Substitutions in an antibody Fv against a clostridial protein

The target was the putative Se/S carrier protein-like domain-containing protein from Clostridium, possibly a single domain of it.

Target sequence: MDNSCIVVFNSSSNSIHMFKILKDQRLSVDLISTPCTISSGCSRAIKFSLSDLDKVIKSIEEDKIIVKGIYEKVYTSTAFYYKKIY

Starting Fv, with heavy (HC) and light (LC) variable domains each numbered sequentially: VH: EVQLVQSGAEVKKPGESLKISCKGSGYISKRSAVGWVRQMPGEGLEWLGIIVLKDSDTKYSPSFQGQVTISVDKSINTAYLHWSSLKASDTAMYFCARSTLYLSGDKWYVLGAGPWGQGTLVTVSS VL: EIQMTQSPSTLSASVGDRVTITCRASQSVDSFLAWYQQKPGKAPKLLIYKVNVLQSGVPSRFSASGSGTEFTLTISGLQPDDFATYYCQQSYSTPYAFGQGTKVEIK

This is the structural model for those sequences.
């Protein structure tokens, strides 16, 4: 079972800033397009493992990065959806 | 790295009050809760309760409801476990542990606890 | 209250063995299940949460699975450092009960 999360932003500058911070901590993260079910605009998100959630939250709060939220990818028998967890 | 440092061992008599502490060093997330766990000599782990640091929302195990009070001082990132009147059966090791709060709709939950404090041995004897 | 029962209570194994510990809940805990390791005189250490998510810094020889009411912790290639007592814990509903523990003895 893949326990992946995304952190979602309203601006590309915040997403790129956060992405650099997490890479400098050597976290395994990917910069992706925000799923349409979460945002109606063109925005960016960062995919990361649930196991890194505490580190990601710490970085958001310490660097005072504005985020829309953090979402967990939750699977059903045939699909998946994003559940807001932060 | 976050560490939890608990207050030192205590030797008390029945009927005395006691307040033990659990202080977070380093950065503590605003979405943190502190849980308390008891371990009697030679026994397993017993969950006592949990307090949310931000708003002091507290949940207790029914087995300990009314016997202890859990509180927090956010200004110094410290949680407390308080007995107004100790009993000999309170003799145990007491651990604190931090958990991150996660949302599910309008309800919070925790997934696991860590880091843990080093433990505080409380001995209650006449 | 949800009762958590571990089996076996004690097991003996050799270095290199594959061991499995079972945790059963008296009612569904969904996926709110964690595993801890505790060595004598030390605080518990989180190994796995959300059934199967390995905590950072925990060796990959630890794995876990399950859902609902039955869960397992597996240690593949047991090491001397793995001598300890292991606990499951549910966090679905308060009180967030622990299992009674499984002591792993290494020959």
């Amino acid at each position: 079972m893949d326990n992946s999360c995304i952190v979602v932003f309203n601006s590309s500058s915040n997403s790129i800033h956060m992405f650099k911070i997490l890479k400098d901590q050597r976290l395994s993260v990917d910069l992706i397009s925000t799923p349409c079910t979460i945002s109606s605009g063109c925005s960016r998100a960062i995919k990361f493992s649930l196991s890194d959630l505490d580190k990601v939250i710490k970085s958001i709060e310490e660097d005072k990065i504005i985020v829309k939220g953090i979402y967990e990818k939750v699977y059903t028998s045939t699909a998946f959806y994003y559940k807001k967890i932060y | 790295e976050v560490q939890l440092v608990q207050s030192g061992a205590e030797v008390k008599k029945p009927g005395e009050s006691l307040k033990i502490s659990c202080k977070g060093s380093g950065y503590i997330s605003k979405r943190s809760a502190v849980g308390w766990v008891r371990q009697m000599p030679g026994e397993g782990l017993e969950w006592l309760g949990i307090i949310v640091l931000k708003d002091s929302d507290t949940k207790y195990s029914p087995s300990f409801q009314g016997q202890v009070t859990i509180s927090v001082d956010k200004s110094i990132n410290t949680a407390y476990l308080h007995w107004s009147s100790l009993k000999a059966s309170d003799t145990a090791m007491y651990f604190c542990a931090r958990s991150t709060l996660y949302l599910s709709g309008d309800k919070w939950y925790v997934l696991g606890a860590g880091p843990w404090g080093q433990g505080t041995l409380v001995t209650v004897s006449s | 209250e949800i009762q958590m029962t571990q089996s076996p209570s004690t097991l003996s194994a050799s270095v290199g063995d594959r061991v499995t510990i079972t945790c059963r809940a008296s009612q569904s805990v969904d996926s709110f299940l964690a595993w801890y390791q505790q060595k004598p005189g030390k605080a518990p250490k989180l190994l796995i949460y959300k059934v199967n998510v390995l905590q950072s810094g925990v060796p990959s020889r630890f794995s876990a699975s399950g859902s609902g009411t039955e869960f397992t912790l597996t240690i593949s290639g047991l090491q001397p450092d793995d001598f300890a007592t292991y606990y499951c814990q549910q966090s679905y509903s308060t009180p967030y009960a622990f299992g009674q523990g499984t002591k792993v003895e290494i020959k």

All structures and effects described here were computed, with outcomes judged at the predicted interface, and none was measured.

The first step was HC S29I, in CDR-H1. The starting Fv could not be placed reliably on the target, so the serine had no contacts to speak of. Predicted affinity was lower. The variant's position was just as uncertain, leaving no structural explanation, and the starting design remained the parent sequence, the best so far and the basis for the next step.

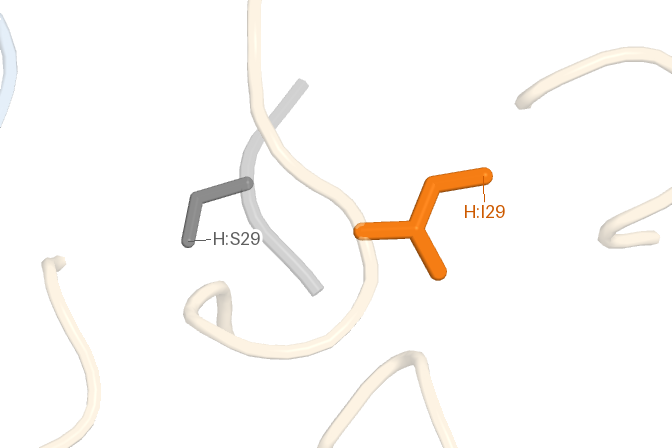
HC S29I, with the old binder laid onto the new pose and no target residue near enough to draw; close-ups show old side chains in gray, new ones in orange and target residues in blue. Throughout, dashed lines are the polar contacts of just the one model drawn; the text counts only contacts that most of the models share.

Step two, HC R31H, changed another CDR-H1 residue whose contacts were unknown. This gave a better predicted binder, which became the parent sequence. The Fv now took up a defined position, with HC H31 against target Y86, the C-terminal strand residue. A compact side chain may have fitted there more easily than a long, charged arginine.

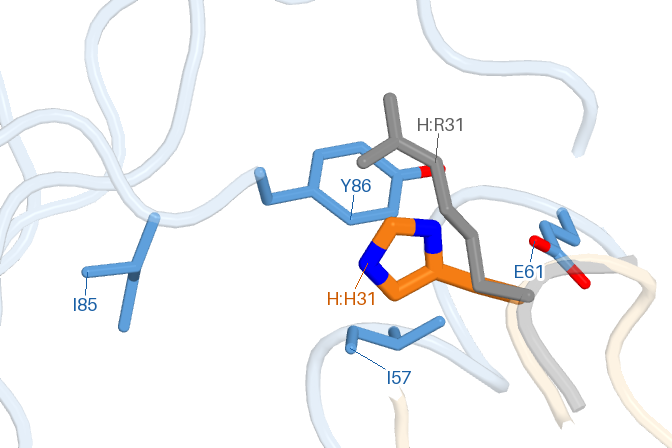
HC R31H with target I57, E61, I85 and Y86.

Step three tried HC S29I on this new background, where the serine hydrogen-bonded to E61 on a target helix. Predicted affinity was far lower, and the binding position became uncertain again. Isoleucine has no hydroxyl, and this version of the interface perhaps depended on that bond.

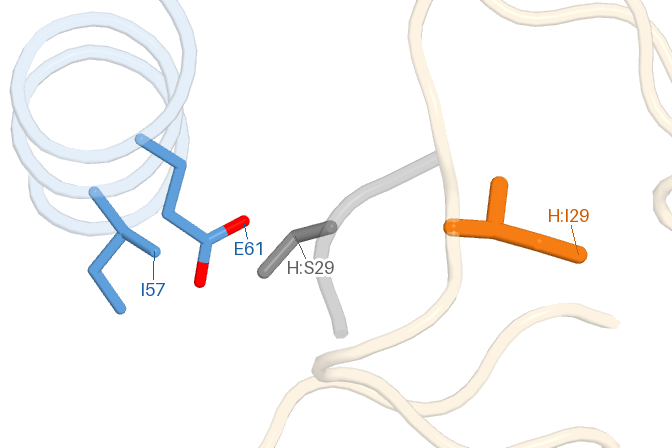
HC S29I laid onto the earlier design's pose, with target I57 and E61.

Step four combined HC Y27M/L111F. The CDR-H1 tyrosine lay against target K58, E61 and E62 and hydrogen-bonded to E61, while the CDR-H3 leucine only grazed target L53. The pair made a much poorer predicted binder, with no dependable placement. Losing the tyrosine's ring and hydroxyl was a plausible cause, though the bulkier phenylalanine could also have interfered.

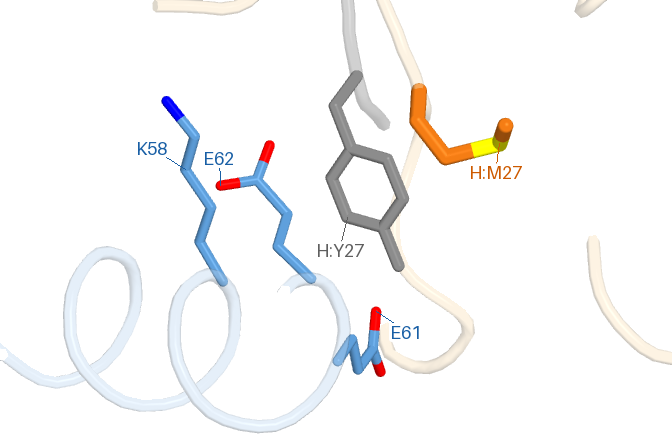
HC Y27M laid onto the earlier design's pose, with target K58, E61 and E62.

In step five, HC H31N replaced the histidine resting on target Y86. Predicted affinity was higher, and the asparagine was carried forward. It kept the contact with Y86 and added target I57, suggesting that the smaller amide sat better between the target's helix and terminal strand.

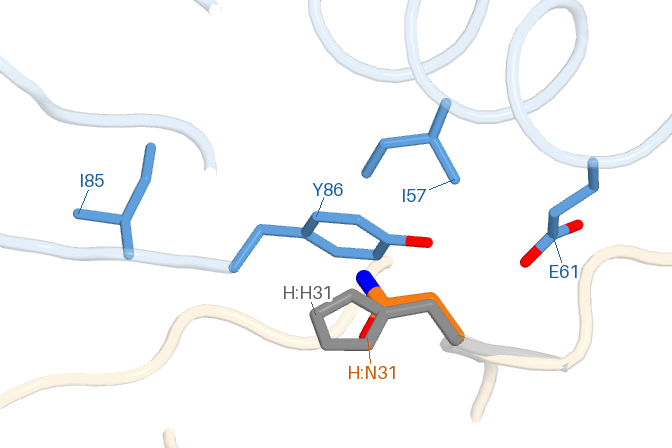
HC H31N with target I57, E61, I85 and Y86.

Step six paired HC Y102I with LC V53I. The CDR-H3 tyrosine hydrogen-bonded to target E72 and K83 and lay against both, as well as I85. The CDR-L2 valine touched target loop residues N3, L50 and S51. Predicted affinity was essentially unchanged, and the parent sequence stayed. LC I53 kept the valine's partners, but HC I102 retained only target I85. Elsewhere, HC L103 gained contact with target Y86, while hydrogen bonds from LC Y49 to the target L50 backbone and from LC S56 to target K55 disappeared. Hydrophobic packing may have made up for the missing polar contacts.

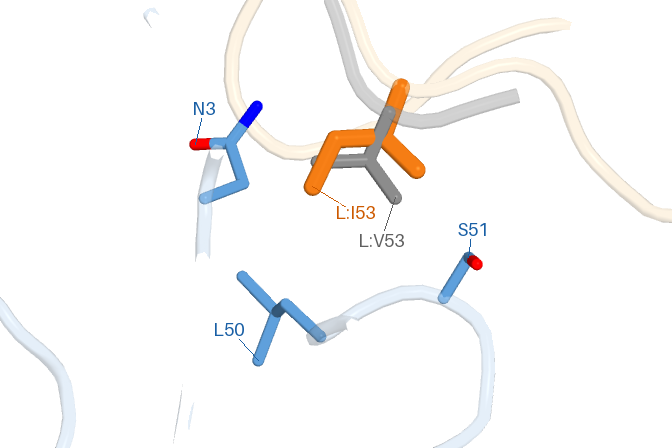
LC V53I with target N3, L50 and S51.

Step seven was HC Y27E/N31T. The tyrosine had been touching target E61 and E62, with a hydrogen bond to E61, and the asparagine touching target I57 and Y86. The result was a far poorer predicted binder that could not be positioned with confidence. A glutamate beside the target's glutamates would probably be repelled, although the branched threonine may have shared the blame.

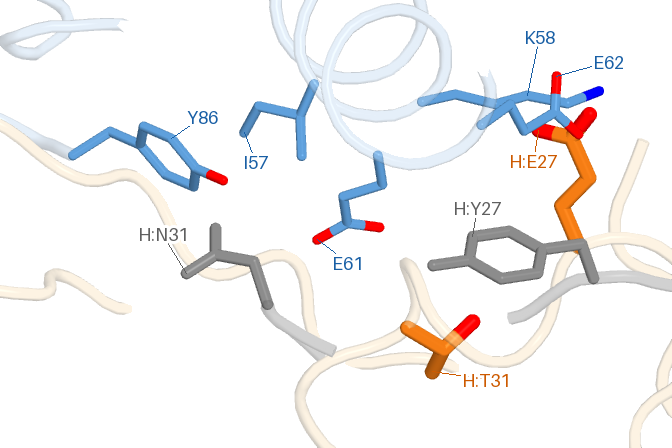
HC Y27E/N31T laid onto the earlier design's pose, with target I57, K58, E61, E62 and Y86.

Step eight brought HC S29I/V52Y. The serine still hydrogen-bonded to target E61, and the valine, in CDR-H2, had no consistent target contact. Predicted affinity was higher, and both substitutions entered the parent sequence. HC I29 lay against target K58 and E61, whereas HC Y52 made no lasting contact. The HC N31 backbone gained a hydrogen bond to target E61, HC V2 reached target K58, and HC L103 reached target K84. In exchange, HC Y27 lost its hydrogen bond to target E61, and LC K50 lost its contact with target L50 and its salt bridge to target E72.

The same isoleucine had lowered predicted affinity twice before. Perhaps, with HC N31 and Y52 present, the loop could satisfy target E61 through its backbone and so dispense with the serine. Neither substitution could be credited alone.

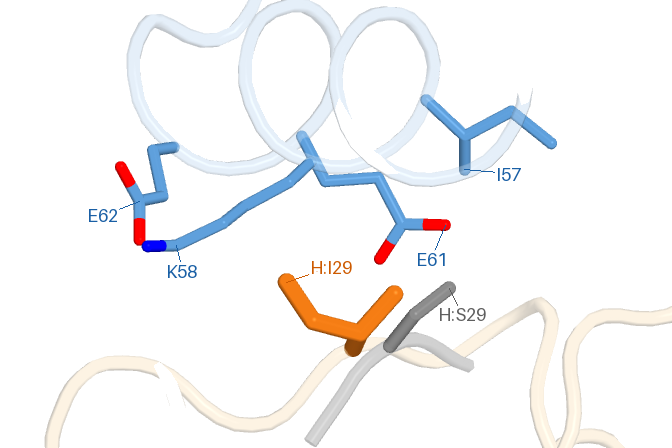
HC S29I with target I57, K58, E61 and E62.

Step nine moved to CDR-L2 with LC V53K/S56W. The valine sat against target L50 and S51, and the serine hydrogen-bonded to target K55. This was a poorer predicted binder. The lysine only brushed target D2, L50 and E72, and the tryptophan found no steady partner. LC Y49 traded its hydrogen bond to the target L50 backbone for packing on that residue, while the contacts of HC V2 with target K58 and HC I29 with target E61 were lost. The longer side chains apparently gave up close interactions without replacing them.

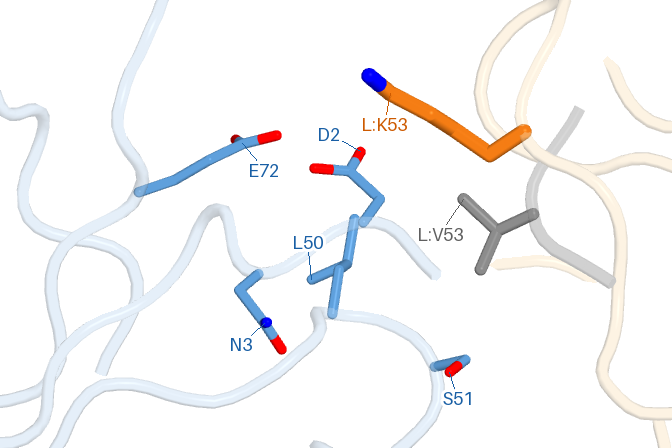
LC V53K with target D2, N3, L50, S51 and E72.

Step ten joined HC Y102Q to LC Y49I. The HC tyrosine hydrogen-bonded to target E72 and K83 and lay on K83 and I85. The LC tyrosine, a framework residue, hydrogen-bonded to the backbone of target L50 and S51. Predicted affinity fell sharply, and no reliable complex emerged. Since isoleucine had been tolerated at HC 102, glutamine may have offered too little hydrophobic surface, but removing the LC ring could have mattered as much.

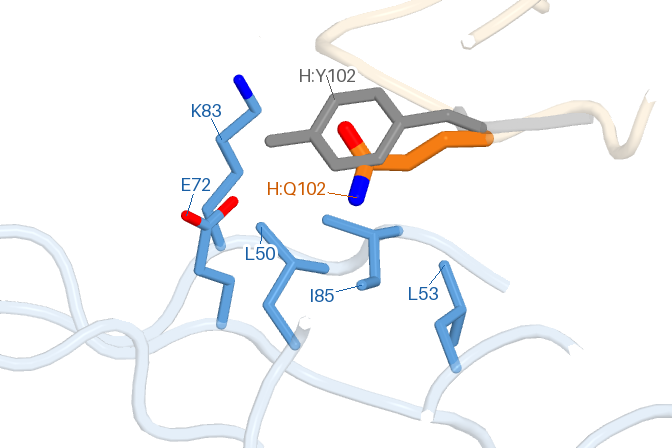
HC Y102Q laid onto the earlier design's pose, with target L50, L53, E72, K83 and I85.

Step eleven tested HC N31Y alone. The asparagine touched target I57 and Y86, and its backbone bonded to target E61. Predicted affinity was far lower, with the Fv no longer clearly placed. Tyrosine was probably too large for this space, consistent with the earlier gains from arginine to histidine to asparagine.

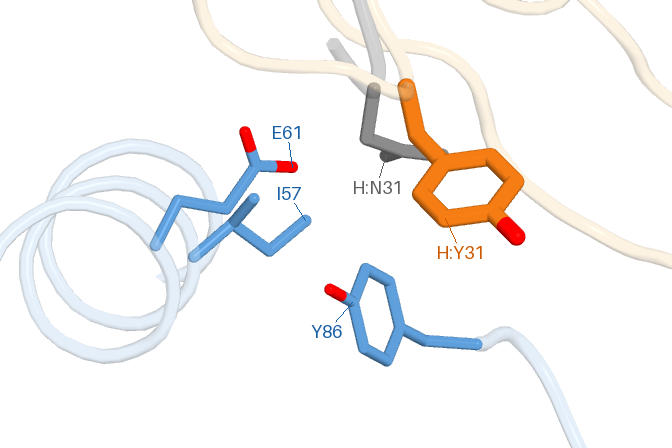
HC N31Y laid onto the earlier design's pose, with target I57, E61 and Y86.

In step twelve, HC Y27K/R98D replaced the tyrosine lying on target E61 and E62 and the CDR-H3 arginine that formed a salt bridge with target D54. The variant was a much poorer predicted binder and lacked a trustworthy placement. Aspartate would face D54 with a like charge, which seemed a likely cause. Any attraction between the lysine and the target glutamates was not enough to rescue the pair.

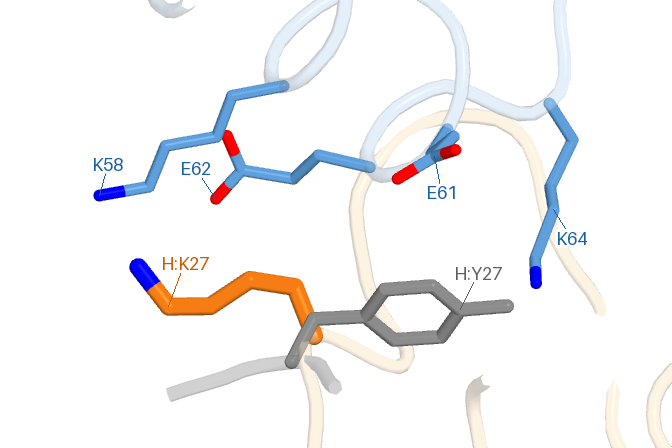
HC Y27K with target K58, E61, E62 and K64.

Step thirteen was HC Y102E with LC S56D. The tyrosine bonded to target E72 and K83 and rested on K83 and I85, while the serine bonded to target K55. Predicted affinity dropped steeply, and the model could not settle on a binding position. Although each new acid had a target lysine nearby, the glutamate would also neighbor target E72 and cover I85 poorly. The two effects could not be separated.

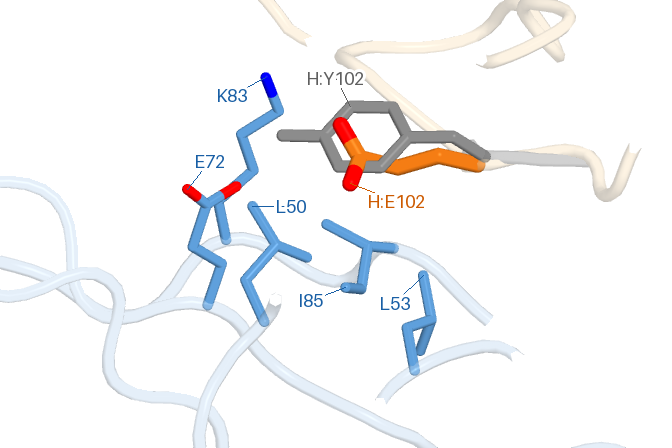
HC Y102E laid onto the earlier design's pose, with target L50, L53, E72, K83 and I85.

Step fourteen made the single substitution HC R98S, at the arginine paired with target D54. It produced a far poorer predicted binder, again without a defined position. Serine is short and neutral, so losing the salt bridge was the likely reason, and that loss alone could have accounted for step twelve.

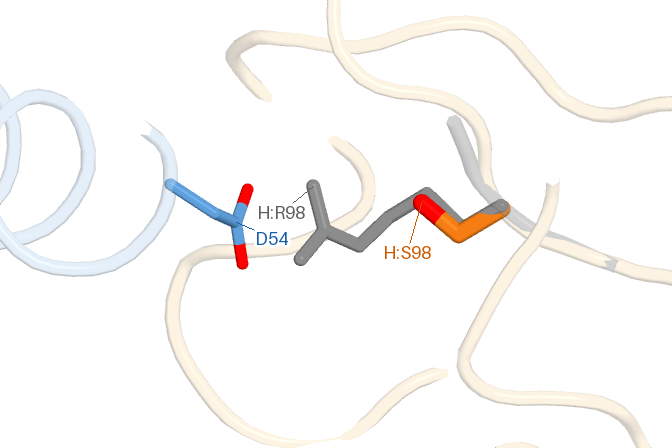
HC R98S laid onto the earlier design's pose, with target D54.

Step fifteen changed neighbors in CDR-H3, HC L103W/S104T. The leucine lay on target K84 and I85 and made a backbone-to-backbone hydrogen bond with I85, while the serine bonded to target K83. Predicted affinity was much lower, although the complex remained defined. The tryptophan kept both interactions with I85 but lost K84, and the threonine had no steady contact. LC S56 gained a hydrogen bond to the target S51 backbone. The added bulk may have spoiled the loop's close fit along the target strand.

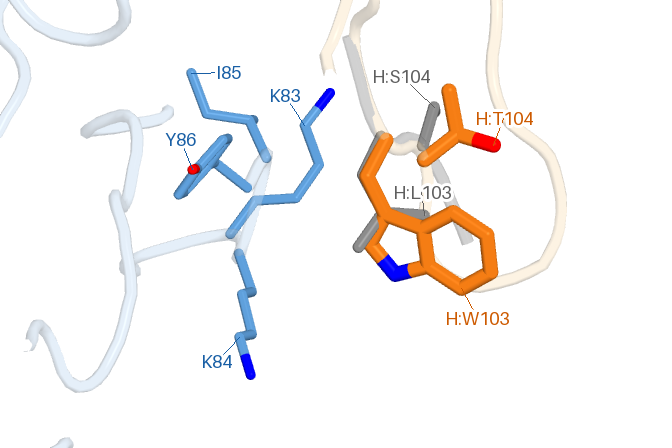
HC L103W/S104T with target K83, K84, I85 and Y86.

Step sixteen combined HC G114A with LC Y49F. The CDR-H3 glycine had no regular target contact, and the tyrosine hydrogen-bonded to the backbone of target L50 and S51. This was a better predicted binder and became the parent sequence. The phenylalanine packed against L50 and S51, and the alanine lightly touched target D54. HC N31 lost contact with target I57, as did HC T100 with target L53. The ring may have served well without its hydroxyl, and alanine may have stiffened the loop, but neither was tested alone.

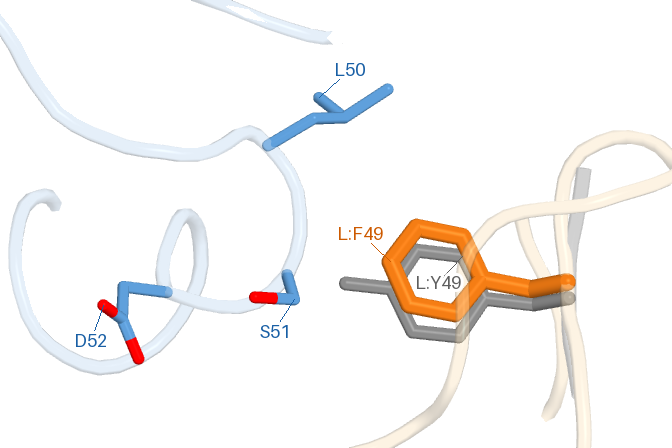
LC Y49F with target L50, S51 and D52.

That design was the best overall. It carried HC S29I/R31N/V52Y/G114A and LC Y49F, had a confidently modelled interface, and was a far better predicted binder than the start.

Final sequence: VH: EVQLVQSGAEVKKPGESLKISCKGSGYIIKNSAVGWVRQMPGEGLEWLGIIYLKDSDTKYSPSFQGQVTISVDKSINTAYLHWSSLKASDTAMYFCARSTLYLSGDKWYVLGAAPWGQGTLVTVSS VL: EIQMTQSPSTLSASVGDRVTITCRASQSVDSFLAWYQQKPGKAPKLLIFKVNVLQSGVPSRFSASGSGTEFTLTISGLQPDDFATYYCQQSYSTPYAFGQGTKVEIK

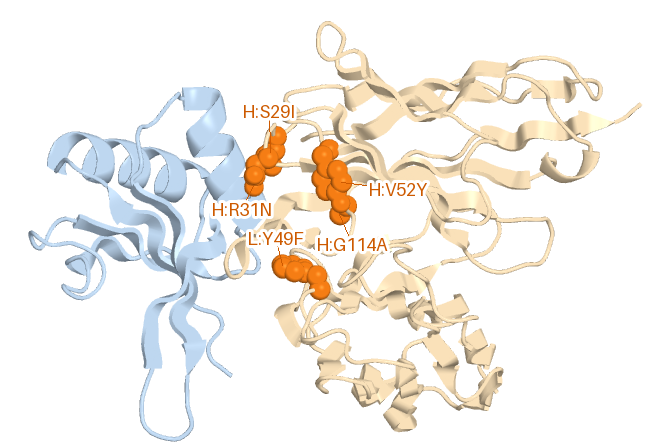
The whole final complex, with the target in pale blue, the binder in pale orange and side chains that differ from the start as orange spheres.

Along the target helix, the predictions favored arginine at HC 98 to pair with target D54, which also accepted a hydrogen bond from HC T100. They favored a compact asparagine at HC 31, beside target Y86, with the backbone of HC K30 and N31 bonding to target E61. Tyrosine at HC 27 covered target K58, E61 and E62, and in the final design bonded to E61 again. Every variant replacing it fared far worse, though always with a second substitution. Isoleucine at HC 29 lay on target D54, I57 and K58, but was favored only alongside HC N31 and Y52.

Along the target's terminal strand, the predictions favored tyrosine at HC 102, or possibly isoleucine, against target I85, followed by HC L103 pairing with the strand's backbone and HC S104 bonding to target K83. HC W108 added packing on target Y86. At the target L50 and S51 loop, they favored an aromatic ring at LC 49 and a small aliphatic side chain at LC 53. They argued most directly against removing the HC 98 arginine or putting a large ring at HC 31. From paired substitutions, they also cautioned against acids at HC 27 and 102, glutamine at HC 102, and extra bulk at HC 103 and 104 or in CDR-L2.